The target is an IclR family transcriptional regulator from Hyphomicrobiales, possibly just one domain of it. The site spans helices, strands and loops, mixing hydrophobic side chains with charged and polar ones.

Target sequence: MTLPEGDYIVAPVYKAIKVLEFVAESGRDVSLTEVANALGMPKTTVFRYLQTLSATMFLSHDAARDRYGVGLRFRGLARADNSMHRLRRVAVPVMRELNQTFNETINLAIESDGEIVYIEIMESTRTLRMQARVGSRNPLHTTALGKAILAHLRENERDALLARRLSEQTYRSIVDSKILRRQLKEVRTRGYAIEIGENEESAMCIGVAILDDLSYPIAAISLSAPEQRQTAELIDSASAALIEAGRKIAEQMAGG

The starting design, a 63-residue minibinder: MKKITQSELAELLDRYEAPPDFIFLPALDREGAAIFEVISAKHFGWHPLEEFEKIYEEYLKSR

The two are predicted to dock like this:
Amino acid sequence: MTLPEGDYIVAPVYKAIKVLEFVAESGRDVSLTEVANALGMPKTTVFRYLQTLSATMFLSHDAARDRYGVGLRFRGLARADNSMHRLRRVAVPVMRELNQTFNETINLAIESDGEIVYIEIMESTRTLRMQARVGSRNPLHTTALGKAILAHLRENERDALLARRLSEQTYRSIVDSKILRRQLKEVRTRGYAIEIGENEESAMCIGVAILDDLSYPIAAISLSAPEQRQTAELIDSASAALIEAGRKIAEQMAGG
Amino acid sequence: MKKITQSELAELLDRYEAPPDFIFLPALDREGAAIFEVISAKHFGWHPLEEFEKIYEEYLKSR
Repeated sequence: MTLPEGDYIVAPVYKAIKVLEFVAESGRDVSLTEVANALGMPKTTVFRYLQTLSATMFLSHDAARDRYGVGLRFRGLARADNSMHRLRRVAVPVMRELNQTFNETINLAIESDGEIVYIEIMESTRTLRMQARVGSRNPLHTTALGKAILAHLRENERDALLARRLSEQTYRSIVDSKILRRQLKEVRTRGYAIEIGENEESAMCIGVAILDDLSYPIAAISLSAPEQRQTAELIDSASAALIEAGRKIAEQMAGG
Repeated sequence: MKKITQSELAELLDRYEAPPDFIFLPALDREGAAIFEVISAKHFGWHPLEEFEKIYEEYLKSR
């Protein structure tokens, strides 16, 4: 098993987490041998991790069949976690301020299963406006929200997502991985993503990742407008305001 | 400019370098020709990719 890069990784903790993740993602109970083979770990090592995780009820152990499944403590902690509701609660006042300042549609989204998912939207009051629905999905690679998230993902996660087939949403969609990686490097450097007409013709979007304490993108916030209203001044002021909004949301999320 | 693929666009982009504060967004138009949009007060809008050097030089003069 290959450990992630980092001076402060505690190998036994990392390995135990990987064992837990494998069992949870399997969708059925698994044997010690299946875990050892999947993770490339000696059976004696895997045994110690399975016993520890079972003793703490993160896993369950069927001793008669010698198989392991997800335990009650893991399920209990997953239900207690309501971080998406907290994120929306923290973000709404900030989004409202942006919406009032620019009178353009403001969106909040998370990454789920390789797509962005809208979780909060504040529409412009103008007749010609961008509209989205909470719960709808769009590709990561064609949206400013998704590009902002991709730019800040860990390299292996980003590589896995970009290795998938990338759909063309419009004739302007960028689906070439070399061009996308260049764009994502630029997004990391300047702090925001812009896409014009890549997900929806005649739409302009500016997006910023909301980063946790480890610089991991937990969400993204965006402004979307008809391309007809785009100006250099709007992009300049909106990108600055969105960067500040992302920082403020992240700060408030950390404060609990 | 002649119709190209995105892989060919990727190779053309190797010829163009700009700092992060000069925002250019490369694309193909409906005919498959290489274009870019620049975010600047002077040159706002879509331009043929071969105009990049001229537009970038004018940006440098105006900043």

All structures and binding effects here are computed rather than measured, so they may be mistaken. Each trial mutates the best design so far, called the template, and is compared with it. Mutated residues always belong to the binder.

## Trial 1: Ser40

Is this binder improved by Ser40→Thr?

It appears so: predicted binding improves. Both side chains only graze the target's Ala232 from a binder loop, so this contact does not explain the gain. Thr40 enters the template.

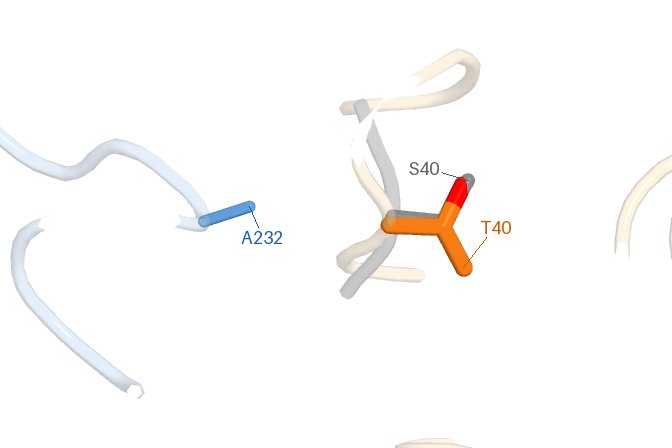
Ser40→Thr beside the target's Ala232, with the old side chain in gray, the new one in orange and the target in blue. Dashes in these pictures mark polar contacts in a single prediction; some don't hold up in repeat predictions, and the text doesn't count them.

## Trial 2: Asp29

Asp29→Gly would impair recognition of the target. True?

True, recognition is predicted to suffer. Either residue merely brushes the target's Tyr171, but elsewhere binder Pro20 and Ile39 lose their packing against target Thr189 and Ala232. A flexible glycine may loosen its strand and shift the binder.

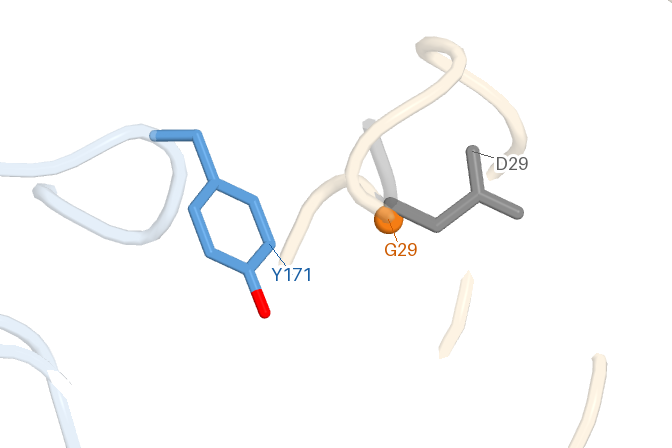
Asp29→Gly near the target's Tyr171.

## Trial 3: Leu9

Does Leu9→Arg improve complementarity at the interface?

No, predicted binding worsens greatly. Leu9, in the binder's first helix, rests against the target's Ile179. The variant cannot be placed reliably, so its contacts are unknown, but a charged side chain probably suits this hydrophobic partner poorly.

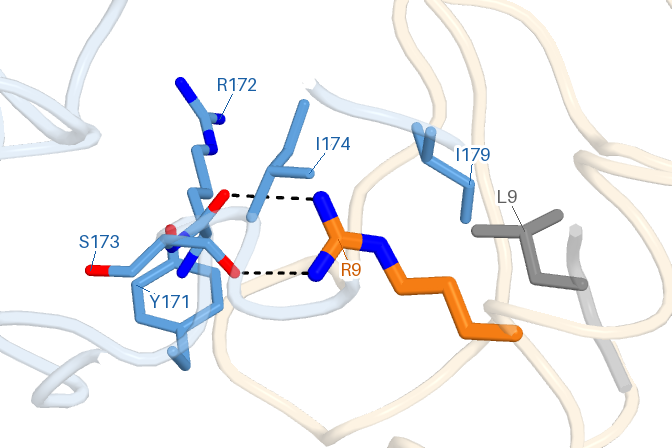
Leu9→Arg with the target's Tyr171, Arg172, Ser173, Ile174 and Ile179.

## Trial 4: Asp14

Does Asp14→Ser reduce binding to the target?

Yes, predicted binding falls sharply. Asp14 forms a salt bridge from the first helix to the target's Lys178. Serine is shorter and uncharged, and losing that bridge may be why no dependable binding position emerges.

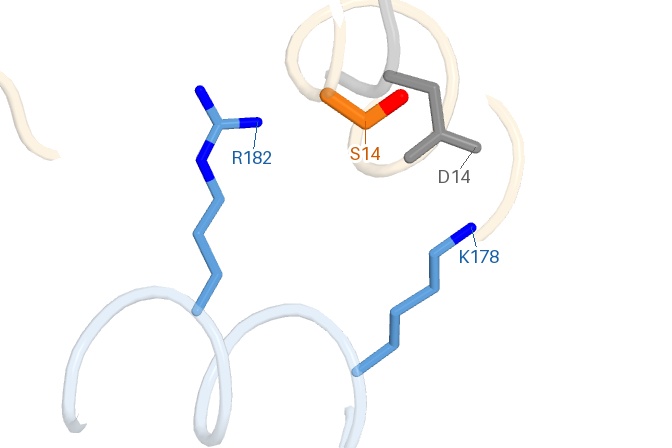
Asp14→Ser overlaid on the template's pose, with the target's Lys178 and Arg182.

## Trial 5: Ala10

Could Ala10→Val give the binder a tighter hold on the target?

No, a much looser hold is expected. Ala10 nestles against the target's Lys178 and Ile179, whereas the variant's placement is uncertain. Valine may crowd this spot, and its branching also makes it less suited to a helix.

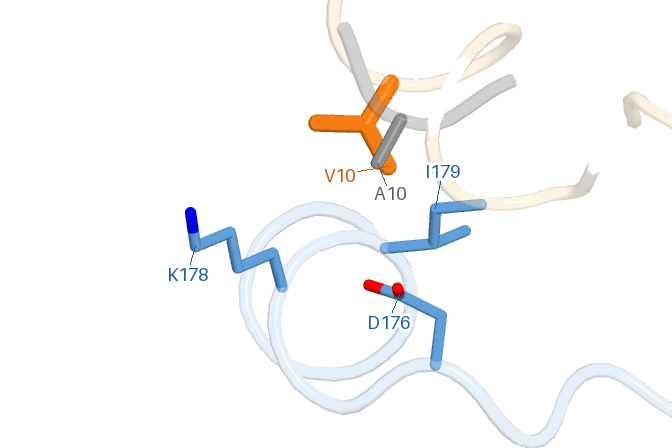
Ala10→Val with the target's Asp176, Lys178 and Ile179.

## Trial 6: Leu9

Is this binder improved by Leu9→Pro?

It appears not; computed binding is far worse, with no clear docking arrangement. Proline lacks both leucine's reach toward the target's Ile179 and a backbone NH, so it may remove the packing and distort the helix too.

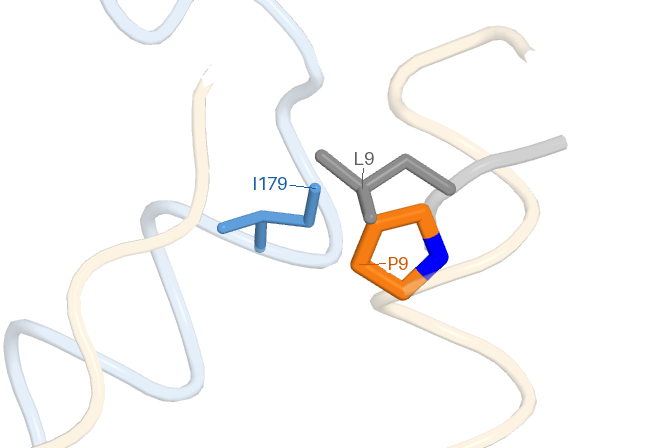
Leu9→Pro beside the target's Ile179.

## Trial 7: Leu25

Leu25→Glu would impair recognition of the target. True?

True, and the predicted impairment is large. Leu25, on the binder's first strand, lies against the target's Ile194 and Ile196. Glutamate keeps the Ile194 contact and gains a salt bridge to target Arg190, but loses Ile196 and sits near the like-charged target Glu186. Binder Glu11 also loses its bridge to target Lys178. The new ion pair apparently cannot offset these costs.

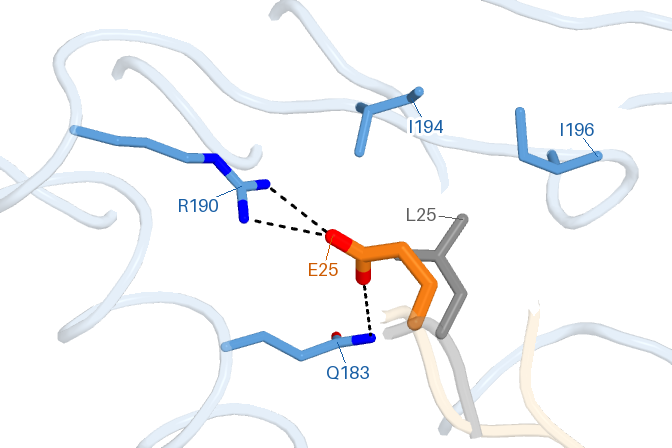
Leu25→Glu with the target's Gln183, Arg190, Ile194 and Ile196.

## Trial 8: Ala10, Leu13 and Glu37

Do Ala10→Ile, Leu13→Asn and Glu37→Asp together improve complementarity?

No, modelled binding is much weaker, and the new contacts cannot be assigned. In the template, Ala10 and Leu13 both meet the target's Ile179. Glu37, on the second strand, touches target Ile196 and pairs with Arg172, though it lies near the target's acidic Glu227. Crowding at 10, polarity at 13 or shorter reach at 37 could each contribute.

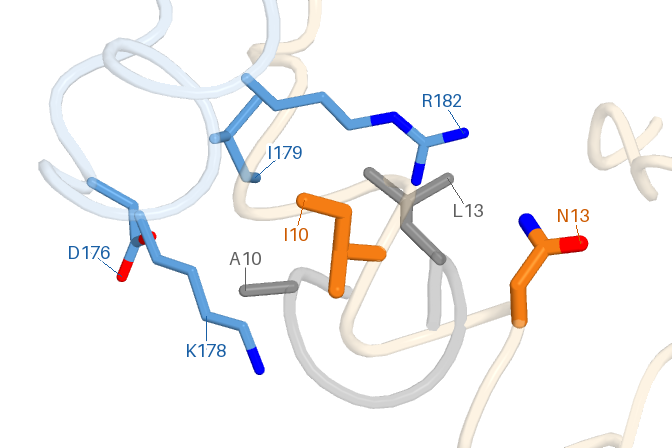
Ala10→Ile and Leu13→Asn overlaid on the template's pose, with the target's Asp176, Lys178, Ile179 and Arg182.

## Trial 9: Leu28, Glu37 and Phe44

Do Leu28→Gly, Glu37→Thr and Phe44→Leu reduce binding?

Yes, the predicted drop is steep. Leu28 only skims the target's Tyr171 and Arg172, Glu37 engages Arg172 and Ile196, and Phe44, on the third strand, leans on target Gln230. All three replacements are smaller and may sacrifice contact, but the modelled complex is unreliable and no single mutation can be blamed.

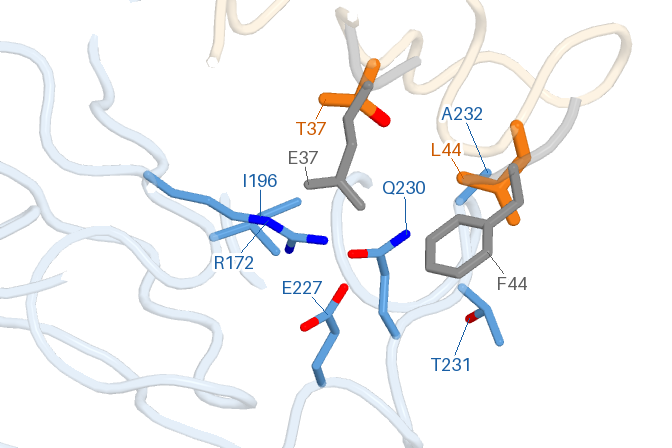
Phe44→Leu and Glu37→Thr with target residues including Arg172, Ile196 and Gln230.

## Trial 10: Gln6

Could Gln6→Val tighten the binder's hold?

No, the computed hold is far looser. From the first helix, Gln6 hydrogen-bonds to the backbone of the target's Ser173, Val175 and Asp176 and rests on Ile174. Valine's side chain cannot form such bonds, which probably explains why the variant finds no well-defined position.

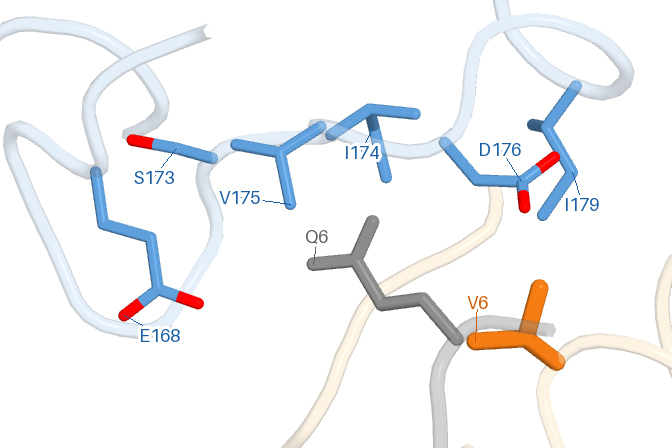
Gln6→Val with target residues including Ser173, Ile174, Val175 and Asp176.

## Trial 11: Leu9, Ala10 and Tyr16

Is this binder improved by Leu9→Phe, Ala10→Leu and Tyr16→Trp?

It appears not; predicted binding deteriorates greatly. Leu9 and Ala10 fit against the target's Ile179, while the loop residue Tyr16 makes a backbone hydrogen bond to target Arg182. Larger side chains may overfill this region, though the variant's docking is uncertain and their effects cannot be separated.

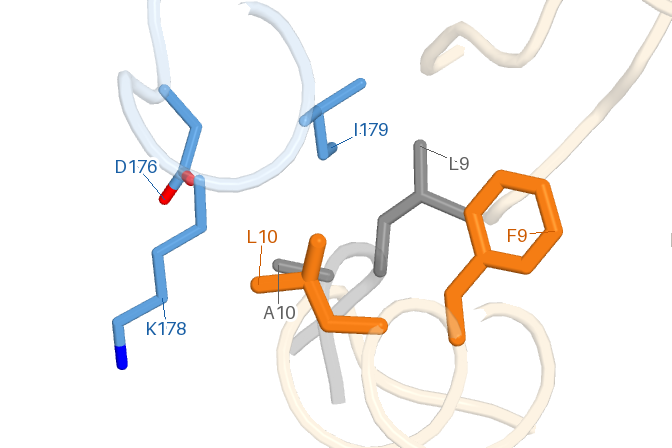
Ala10→Leu and Leu9→Phe with the target's Asp176, Lys178 and Ile179.

## Trial 12: Leu13, Asp29 and Glu37

Leu13→Asp, Asp29→Leu and Glu37→Met would impair recognition. True?

True, recognition is expected to be far poorer, and no trustworthy complex emerges. Aspartate puts a charge where Leu13 meets the target's Ile179, and methionine cannot keep Glu37's bridge to target Arg172. Asp29 has little contact to lose. Any of the three may contribute.

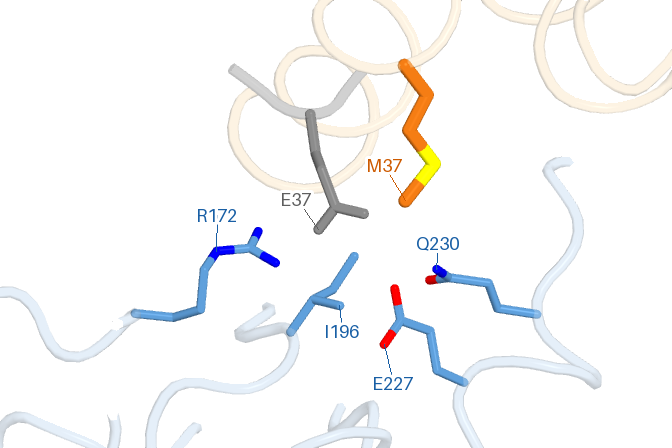
Glu37→Met overlaid on the template's pose, with the target's Arg172, Ile196, Glu227 and Gln230.

## Trial 13: Leu13

Does Leu13→Gln improve complementarity with the target?

No, predicted binding is much worse, and the binder's position becomes unclear. Leu13 contacts the target's Ile179 and makes a backbone hydrogen bond to Arg182. Glutamine offers the same backbone, so its polar side chain is the likely cause. Replacing this leucine may therefore also have mattered in trials 8 and 12.

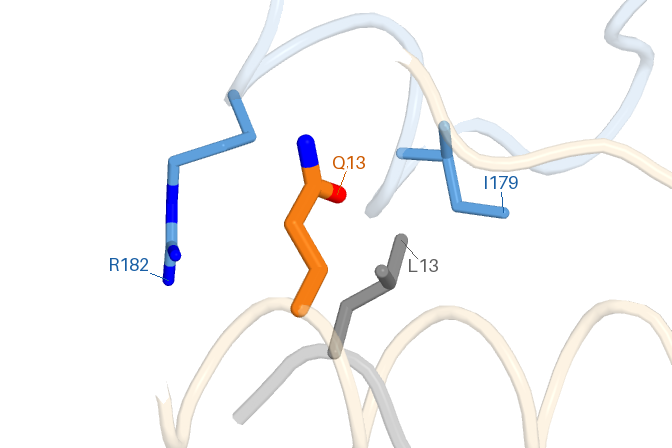
Leu13→Gln with the target's Ile179 and Arg182.

## Trial 14: Pro20

Does Pro20→Glu reduce binding to the target?

Yes, it reduces predicted binding. Both residues sit against the target's Thr189, but binder Glu11 loses its salt bridge to target Lys178. Proline may help shape this binder loop, though the contacts leave the cause unsettled.

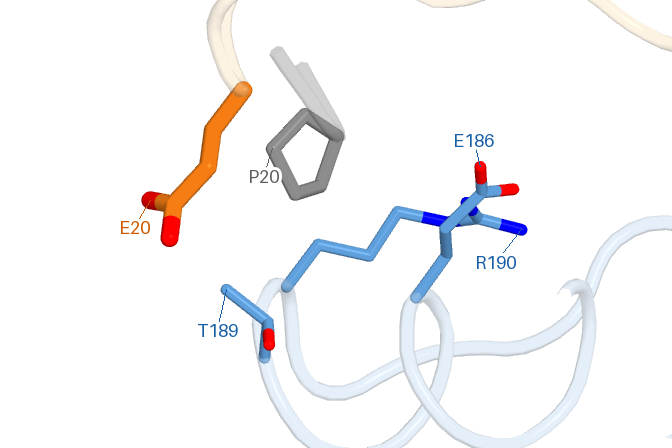
Pro20→Glu with the target's Glu186, Thr189 and Arg190.

## Trial 15: Phe24, Glu37 and Ile39

Could Phe24→His, Glu37→Leu and Ile39→Leu give a tighter hold?

No, the modelled hold is much looser. Phe24 hardly reaches the target's Arg182, Glu37 meets Arg172 and Ile196, and Ile39 fits against target Ala232 and Ile235. These strand mutations may disturb the interface or the binder's own fold; without a reliable complex, the cause stays open.

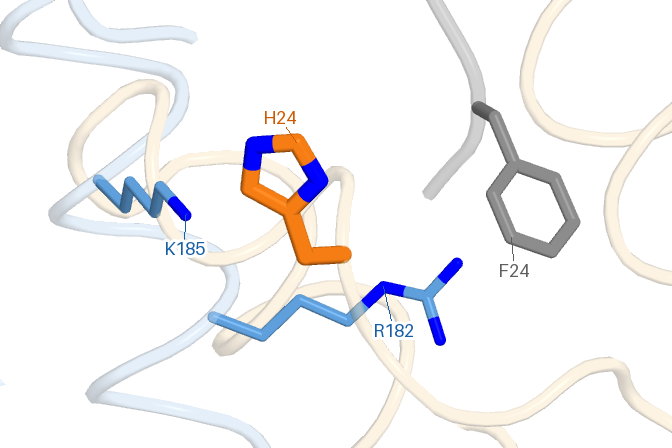
Phe24→His overlaid on the template's pose, with the target's Arg182 and Lys185.

## Trial 16: Pro19

Is this binder improved by Pro19→Ser?

It appears so: computed binding improves. Neither loop residue keeps a consistent contact with the target, and binder Glu11, Pro20 and Ile23 lose their contacts with target Lys178, Thr189 and Arg190, respectively. The contacts do not account for the gain, although a freer loop might. Ser19 joins Thr40 in the template.

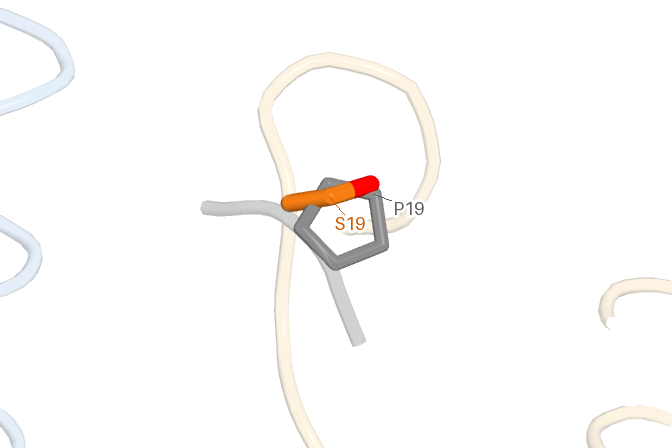
Pro19→Ser, with no target residue near enough to draw.

## Trial 17: Asp29, Glu37 and His47

Asp29→Asn, Glu37→Phe and His47→Tyr would impair recognition. True?

Not true; recognition is predicted to improve. In the current template, Glu37 touches the target's Ile196 and hydrogen-bonds to Gln230, but lies near Glu227. Phenylalanine gives up that bond, removes the like-charge pairing and covers both Ile196 and Met204 of the target, while binder Ile39 loses contact with target Ile235.

Residue 29 still only grazes target Tyr171, and residue 47 has no stable target contact before or after. Phe37 is thus a plausible source of the gain, but no variant isolates it. All three mutations are kept.

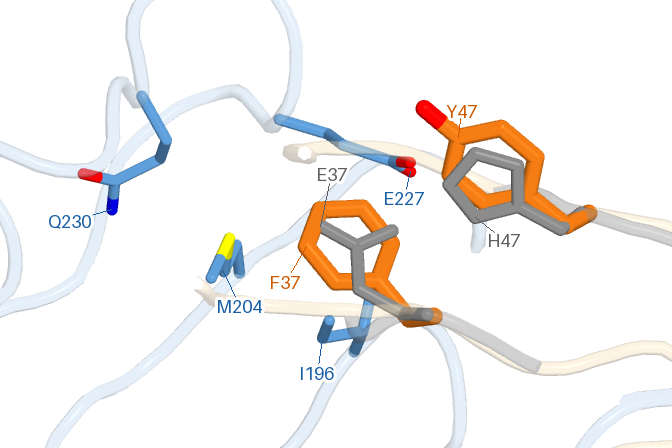
Glu37→Phe and His47→Tyr with the target's Ile196, Met204, Glu227 and Gln230.

## What the predictions favor

The best design carries Pro19→Ser, Asp29→Asn, Glu37→Phe, Ser40→Thr and His47→Tyr. Its predicted binding is far better than the starting design's, and its interface is modelled with confidence.

Final sequence: MKKITQSELAELLDRYEASPDFIFLPALNREGAAIFFVITAKHFGWYPLEEFEKIYEEYLKSR

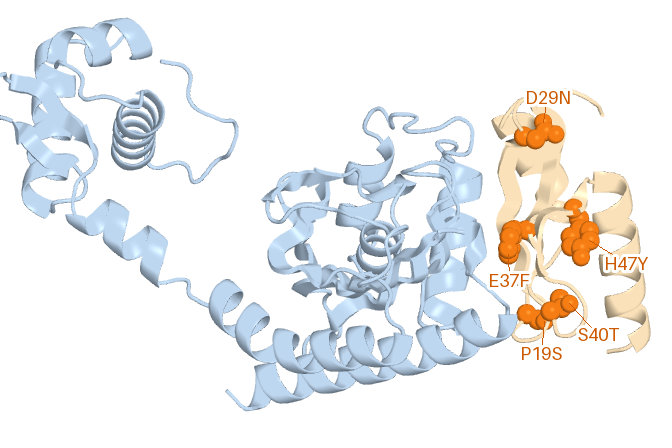
The final complex, with the target in pale blue, the binder in pale orange and side chains that differ from the start as orange spheres.

On the binder's first helix, the predictions favor Gln6 to hydrogen-bond with the target's loop backbone, hydrophobic Leu9 and Leu13 with a small Ala10 around target Ile179, and acidic Asp14 opposite target Lys178.

On the strands, they favor hydrophobic side chains: Leu25 over target Ile194 and Ile196, and, with its companion mutations, Phe37 over Ile196 and Met204. In the final model, binder Arg30 also pairs with target Glu201, Phe44 covers target Gln230 to Ala232 and Ile235, and Trp46 meets target Arg172, Ile196 and Glu227, though none of these three is tested alone. Ser19 and Thr40 help for reasons that remain unclear.

The predictions argue against arginine or proline at 9, extra bulk at 10, polarity at 13, removing the polar partners at 6 and 14, glutamate at 20 or 25, and glycine at 29.